# Mutating a minibinder against a RelE/StbE family toxin

The target is a type II toxin-antitoxin system mRNA interferase toxin of the RelE/StbE family, from Candidatus Gottesmanbacteria bacterium.

Target sequence: MIIHEASNYSRKFEKLVKHDPDLGKKVDRKLQLFLVNRNYPSLRLHKIEVAGETVWSISIDLKIRMLFSHVEDGILLFDIGSHDEVYWFGDFWQYLKSLKL

Starting binder sequence: GLPPGQSLEVKLRINEDGEQVLEFRILDKNGNILRTHRIAKSELYVLAKPKKKGSPPYKPDFEASAARLKAFLAEAGISFDDVLAVAAQ

Nothing here is measured experimentally: structures and binding effects alike are computational predictions.

## Step 1: Phe80Leu

Phe80, in the binder's second helix, rests against target Leu96, Leu99 and Leu101. If Phe80Leu goes ahead, the running best, for now the starting design, is predicted to be matched as a binder. Leucine loses Leu101 but keeps the other neighbours, so a smaller hydrophobic group seems sufficient. Phe80 stays.

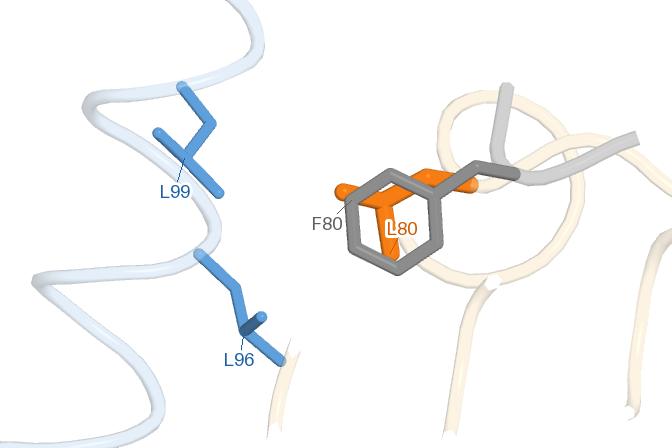
Phe80Leu near target Leu96 and Leu99, with the old binder overlaid on the new pose, the old side chain gray, the new one orange and target residues blue. Dashes in these pictures mark polar contacts in a single prediction; only those that persist from model to model count as bonds in the text.

## Step 2: Leu84Phe

Leu84, on the same binder helix, grazes target Leu96 and Leu99. The binder with Leu84Phe is a comparable predicted hit to the running best. The ring reaches target Trp93, Leu96, Lys97 and Lys100, yet the wider contact brings no evident benefit. Leu84 stays.

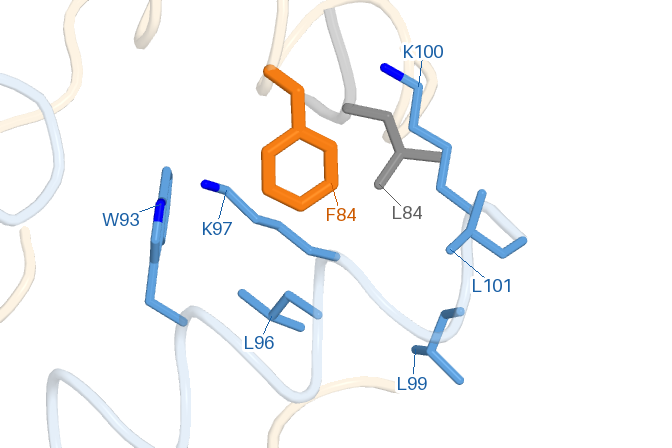
Leu84Phe among target Trp93, Leu96, Lys97 and Lys100.

## Step 3: Asp17Glu and Glu63Arg

Binder loop residue Asp17 forms a backbone-to-backbone hydrogen bond with target Asn8, while Glu63, in the binder's first helix, brushes target Tyr95. Computed against the running best, Asp17Glu with Glu63Arg is negative for binding. The variant cannot be placed reliably on the target, so contacts offer no explanation. Neither mutation is kept.

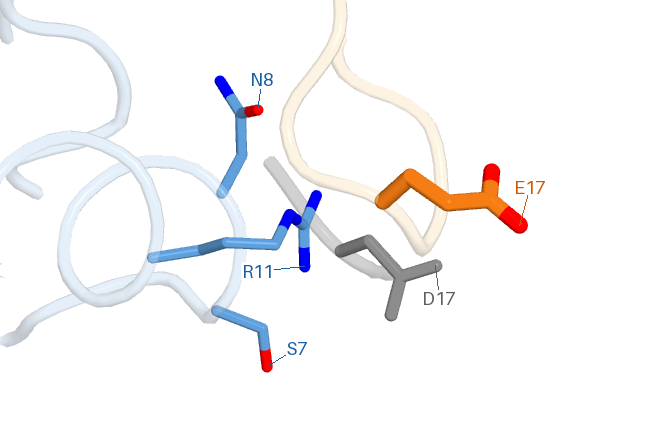
Asp17Glu near target Ser7, Asn8 and Arg11, with the variant overlaid on the earlier pose.

## Step 4: Glu19Gln and Glu63Leu

Glu19, in the binder's second strand, lightly touches target Asn8 and Arg11, as binder Glu63 does target Tyr95. With Glu19Gln and Glu63Leu, the design is expected to match the running best. Gln19 settles against Asn8, while Leu63 remains peripheral. These acidic groups appear dispensable, but the running best is unchanged.

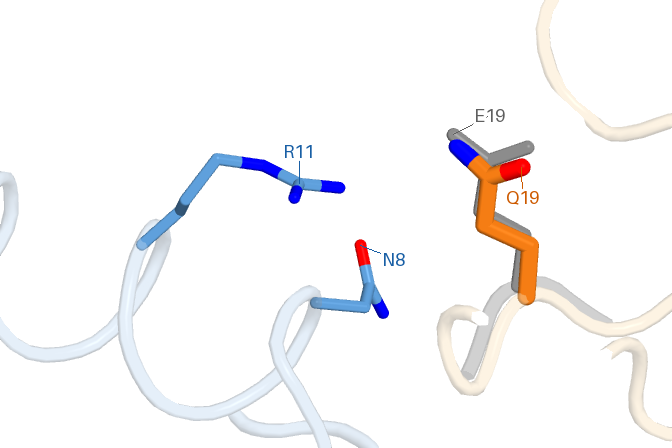
Glu19Gln beside target Asn8 and Arg11.

## Step 5: Ala40Lys and Tyr45Phe

Ala40, in the binder's third strand, just reaches target Trp88, and Tyr45, in the following loop, lies against it. The binder with Ala40Lys and Tyr45Phe is a far stronger predicted hit than the running best, and both mutations are carried forward.

Phe45 still meets Trp88, and Lys40 makes no lasting contact. Nearby, binder Lys41 gains a salt bridge to target Asp79, while binder Gln20 loses its hydrogen bond to that residue. Binder Lys41 and Leu22 now touch target Phe89, Leu22 leaves target Phe92, and binder Phe24 leaves target Trp93. This resettling may explain the gain, though neither mutation can be credited alone.

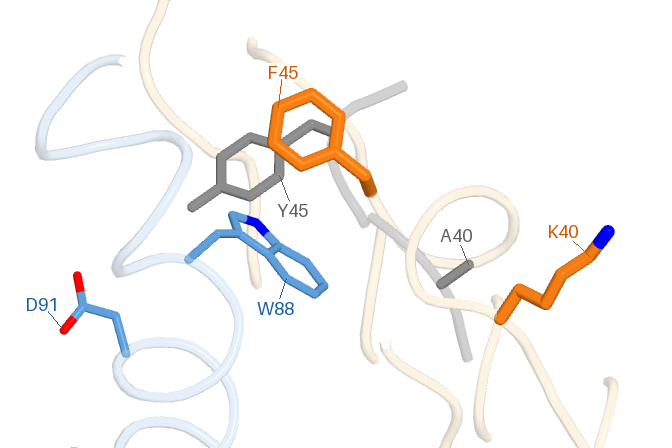
Tyr45Phe and Ala40Lys with target Trp88 and Asp91.

## Step 6: Glu63Arg

Binder Glu63 still only skims target Tyr95. Computed against the running best, Glu63Arg is flat for binding and is not kept. Arginine makes equally faint contact, suggesting that charge matters little here. This points to Asp17Glu as the likelier liability in step 3, although the background has since changed.

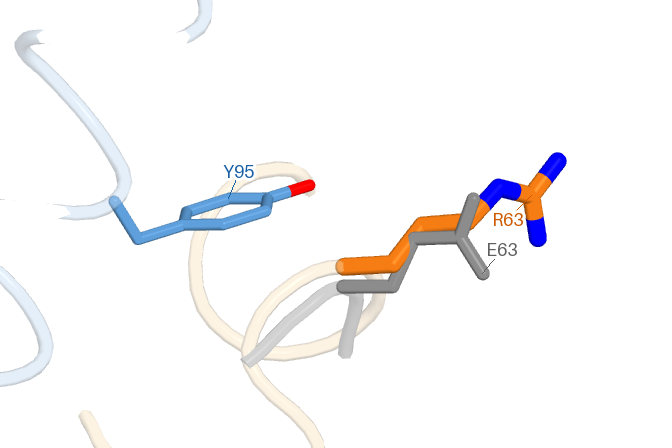
Glu63Arg beside target Tyr95.

## Step 7: Ile14Val and Gln20Asn

Ile14, in the binder's first strand, touches target Phe78; Gln20, in the second, touches target Phe78 and Phe89. If Ile14Val and Gln20Asn go ahead, the running best is predicted to remain by far the better binder, so both are dropped.

The shorter side chains keep those neighbours, with Val14 adding target Ala6 and Asn20 hydrogen bonding to target Asp79. However, binder Asp17 loses its backbone bonds to target Ser7 and Asn8, and binder Gly18 takes over the Asn8 bond. Binder Leu12 also trades target Glu53 for Phe78. The strands may have slipped into a poorer alignment.

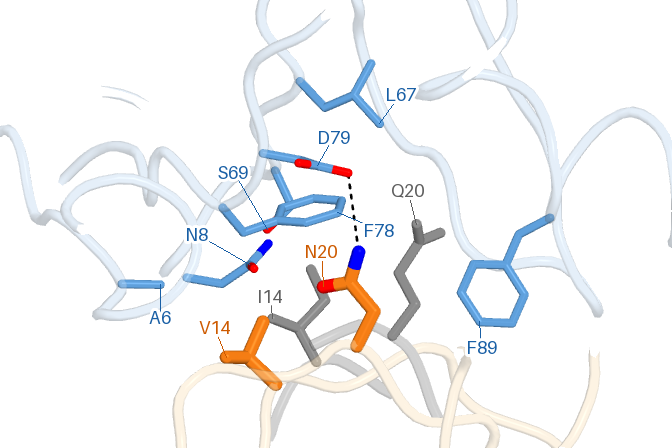
Gln20Asn and Ile14Val near target Ala6, Phe78, Asp79 and Phe89.

## Step 8: Ala87Leu

Ala87, late in the binder's second helix, sits against target Trp93, Leu96 and Lys97. The binder with Ala87Leu is modelled as a comparable hit to the running best. Leucine retains Trp93 and Leu96 but loses Lys97, so the extra bulk seems merely tolerated. Ala87 stays.

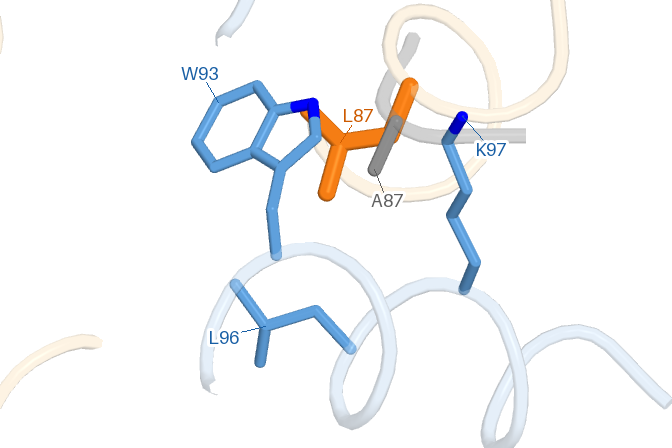
Ala87Leu with target Trp93, Leu96 and Lys97.

## Step 9: Lys59His

Binder loop residue Lys59 forms a salt bridge with target Asp84. The computed outcome of Lys59His versus the running best is flat for binding. Histidine gives up the bridge and only grazes target Trp88. The bridge may be worth little, as is common where water competes for the charges. Lys59 stays.

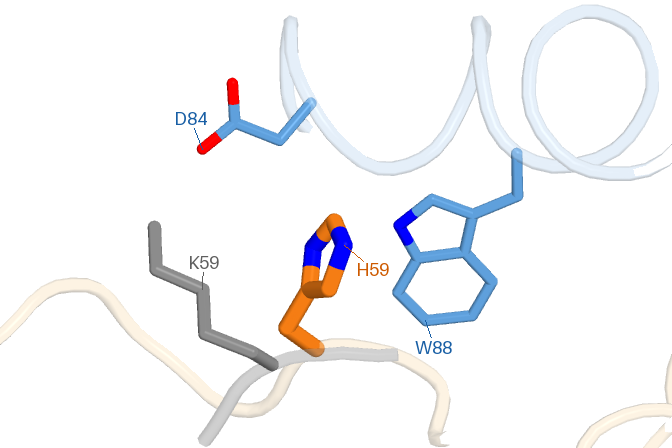
Lys59His near target Asp84 and Trp88.

## Step 10: Phe62Tyr and Ala87Trp

Phe62, in the binder's first helix, nestles among target Trp88, Asp91, Phe92 and Tyr95; binder Ala87 meets target Trp93, Leu96 and Lys97. If Phe62Tyr and Ala87Trp are made, the running best is expected to be the better binder, so neither is kept.

Tyr62 has the same neighbours, Trp87 loses Lys97, and binder Leu84 parts from target Leu99. Added bulk may disturb the helices, but the two effects cannot be separated.

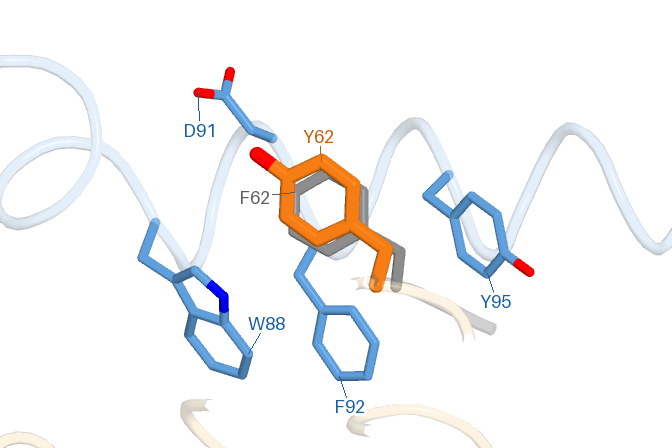
Phe62Tyr among target Trp88, Asp91, Phe92 and Tyr95.

## Step 11: Leu44Tyr

Binder loop residue Leu44 leans on target Trp88. The binder with Leu44Tyr is a far weaker predicted hit than the running best. Tyrosine adds target Phe92, but binder Lys41 loses both its bridge to target Asp79 and its contact with target Phe89, and binder Pro60 leaves Trp88. The larger ring probably displaces useful neighbours. Leu44 stays.

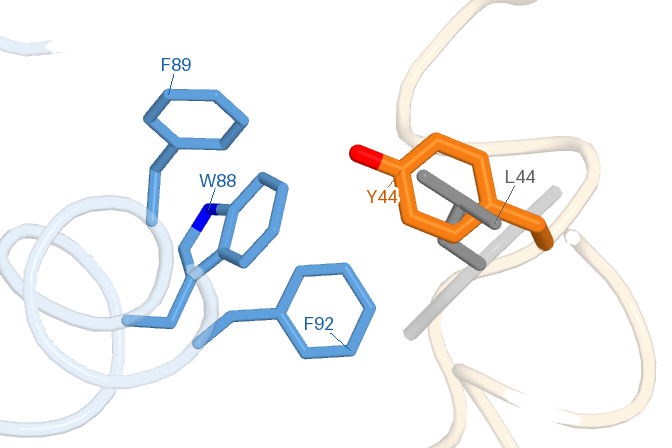
Leu44Tyr with target Trp88, Phe89 and Phe92.

## Step 12: Pro60Arg and Leu84Met

Binder loop residue Pro60 touches target Trp88, and binder Leu84 touches target Leu96 and Leu99. Computed against the running best, Pro60Arg with Leu84Met is neutral for binding.

Arg60 keeps Trp88, forms salt bridges with target Asp84 and Asp91, and hydrogen bonds to the Asp84 backbone. Met84 loses Leu99, and binder Ala87 loses Leu96. Gains and losses may cancel, or both may be small. Neither mutation is kept.

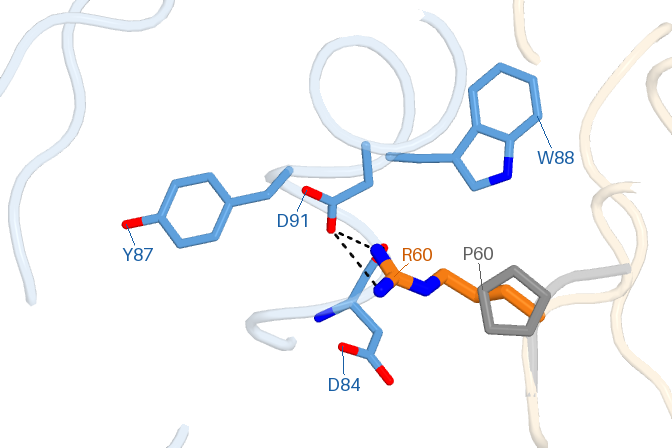
Pro60Arg near target Asp84, Trp88 and Asp91.

## Step 13: Gly18Ala

Gly18, in the binder's second strand, lies just within reach of target Ala6, Asn8 and Phe78. If Gly18Ala goes ahead, the running best is predicted to be much the better binder. Alanine presses against target Ala6, Ser7 and Asn8, and binder Asp17 loses its backbone bond to Asn8. Even a methyl group may crowd this close approach, or the backbone may need glycine's flexibility. Gly18 stays.

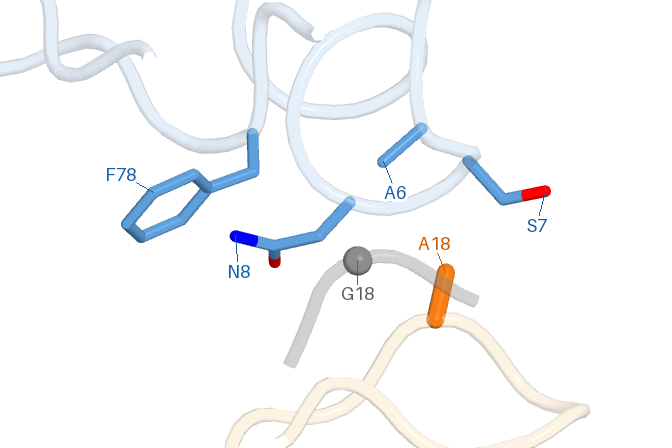
Gly18Ala beside target Ala6, Ser7, Asn8 and Phe78.

## Step 14: Leu12Tyr and Gln20Met

Leu12, in the binder's first strand, contacts target Val50, Glu53 and Phe89; binder Gln20 contacts target Phe78 and Phe89. The binder with Leu12Tyr and Gln20Met is modelled as a far weaker hit than the running best and is set aside.

Those contacts persist, Tyr12 adds target Val55, and binder Lys41 gains a salt bridge to target Glu85. The contacts therefore do not explain the drop.

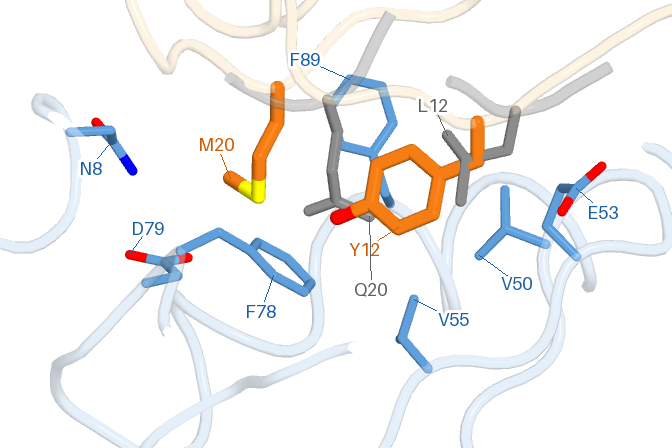
Leu12Tyr and Gln20Met near target Val50, Glu53, Val55, Phe78 and Phe89.

## Step 15: Phe62His

Binder Phe62 lies among target Trp88, Asp91, Phe92 and Tyr95. Computed against the running best, Phe62His is positive for binding and is carried forward. Histidine keeps the same neighbours, so contacts alone do not explain the gain. Plausibly, a compact ring that can donate a hydrogen bond or carry positive charge suits the acidic Asp91 while still fitting among the aromatics.

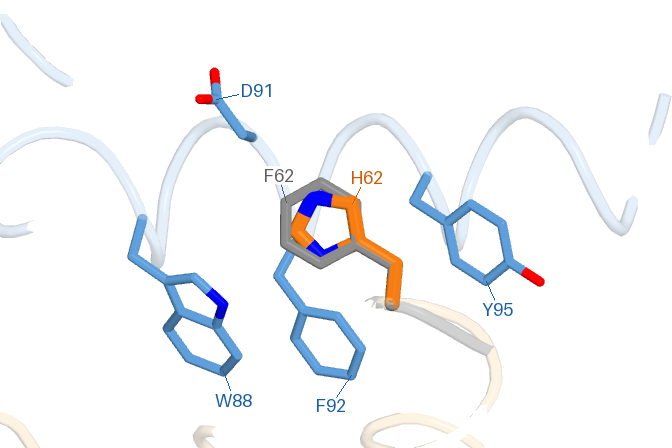
Phe62His among target Trp88, Asp91, Phe92 and Tyr95.

## Step 16: Phe45Arg and His62Arg

Binder Phe45 and His62 both touch target Trp88, and His62 also meets target Asp91, Phe92 and Tyr95. With Phe45Arg and His62Arg, the design is predicted to equal the running best as a binder. Arg45 still lies on Trp88, while Arg62 keeps only Tyr95. Positive charge near an acidic surface may offset the lost packing. Neither mutation is kept.

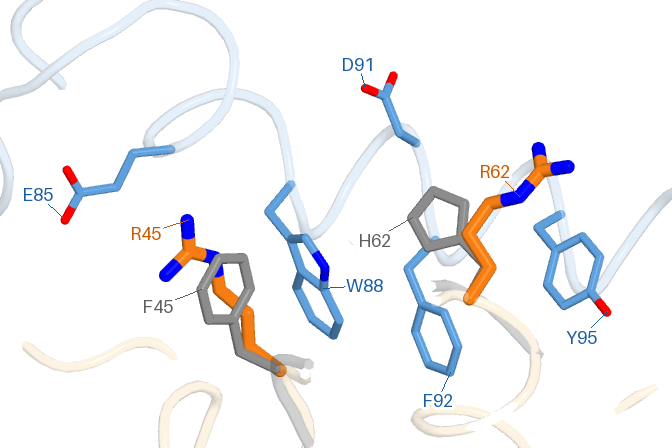
His62Arg and Phe45Arg near target Glu85, Trp88, Asp91, Phe92 and Tyr95.

## Step 17: Leu84Arg and Ala87Thr

Binder Leu84 now meets target Leu96, Leu99 and Lys100, and binder Ala87 meets target Trp93, Leu96 and Lys97. The binder with Leu84Arg and Ala87Thr is a comparable predicted hit to the running best.

Arg84 runs along target Leu99, Lys100 and Leu101 and hydrogen bonds to the Lys100 backbone. Thr87 retains only Trp93, and binder Ala88 loses Lys100. This helix seems able to trade contacts at little cost. Neither mutation is kept.

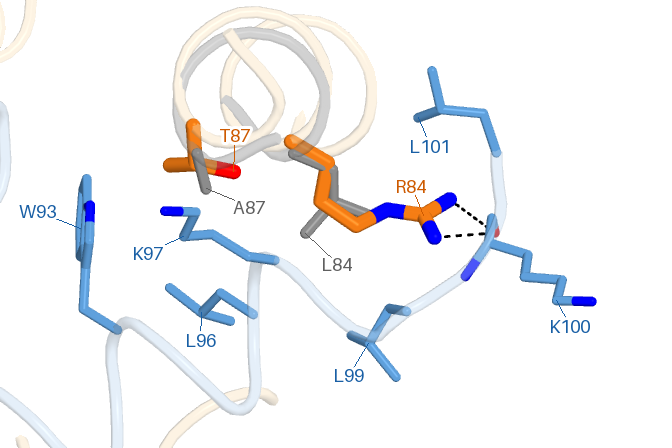
Leu84Arg and Ala87Thr near target Trp93, Leu96, Leu99, Lys100 and Leu101.

## Step 18: Leu12Phe and Lys41Glu

Binder Leu12 touches target Val50, Glu53 and Phe89. Binder Lys41 bridges to target Asp79, hydrogen bonds to the backbone of target Glu85 and rests on target Trp88 and Phe89, though it is near the like-charged target Lys12. Computed against the running best, Leu12Phe with Lys41Glu is negative for binding, and both are dropped.

Phe12 keeps leucine's neighbours. Glu41 retains the aromatic contacts but loses the bridge and backbone bond, placing negative charge beside Asp79. Binder Gln20 regains its Asp79 bond, and binder Lys11 loses packing against Glu53. Repulsion is a likely cause, although bulk at binder position 12 may contribute.

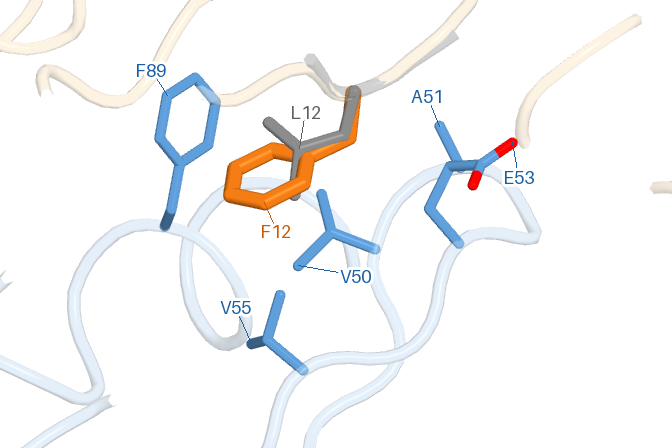
Leu12Phe near target Val50, Glu53 and Phe89.

## The final design

The overall best carries Ala40Lys, Tyr45Phe and Phe62His. It is predicted to bind far better than the starting design, with a confidently modelled interface.

Final binder sequence: GLPPGQSLEVKLRINEDGEQVLEFRILDKNGNILRTHRIKKSELFVLAKPKKKGSPPYKPDHEASAARLKAFLAEAGISFDDVLAVAAQ

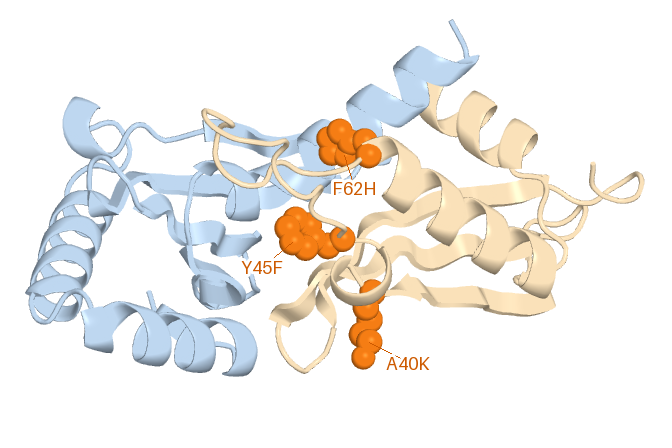
The whole final complex, with the target pale blue, the binder pale orange and the side chains changed by Ala40Lys, Tyr45Phe and Phe62His as orange spheres.

## What this target wants from a binder

The predictions favor covering the target's aromatic surface with side chains of well-matched size. Binder Leu12, Ile14, Gln20 and Leu22 cover target Phe78, Phe89 and Trp93, while binder Leu44, Phe45 and Pro60 surround target Trp88. Phe45 is favored together with Lys40, their separate roles being unresolved.

They also favor specific polar features in the binder: a positive Lys41 facing target Asp79, histidine over phenylalanine at position 62 beside target Asp91, and Asp17 followed by Gly18, which appears to let the backbone pair with target Asn8.

The predictions disfavor alanine at binder position 18 and tyrosine at 44. Paired mutations also counsel caution with aromatics at 12, shortening 14, lengthening 17, replacing Gln20, an acid at 41, or Tyr62 combined with Trp87. Binder positions 59, 63, 80 and 84 tolerate the changes tried without benefit. Overall, predicted binding seems to depend more on preserving the central fit than on adding contacts around its edge.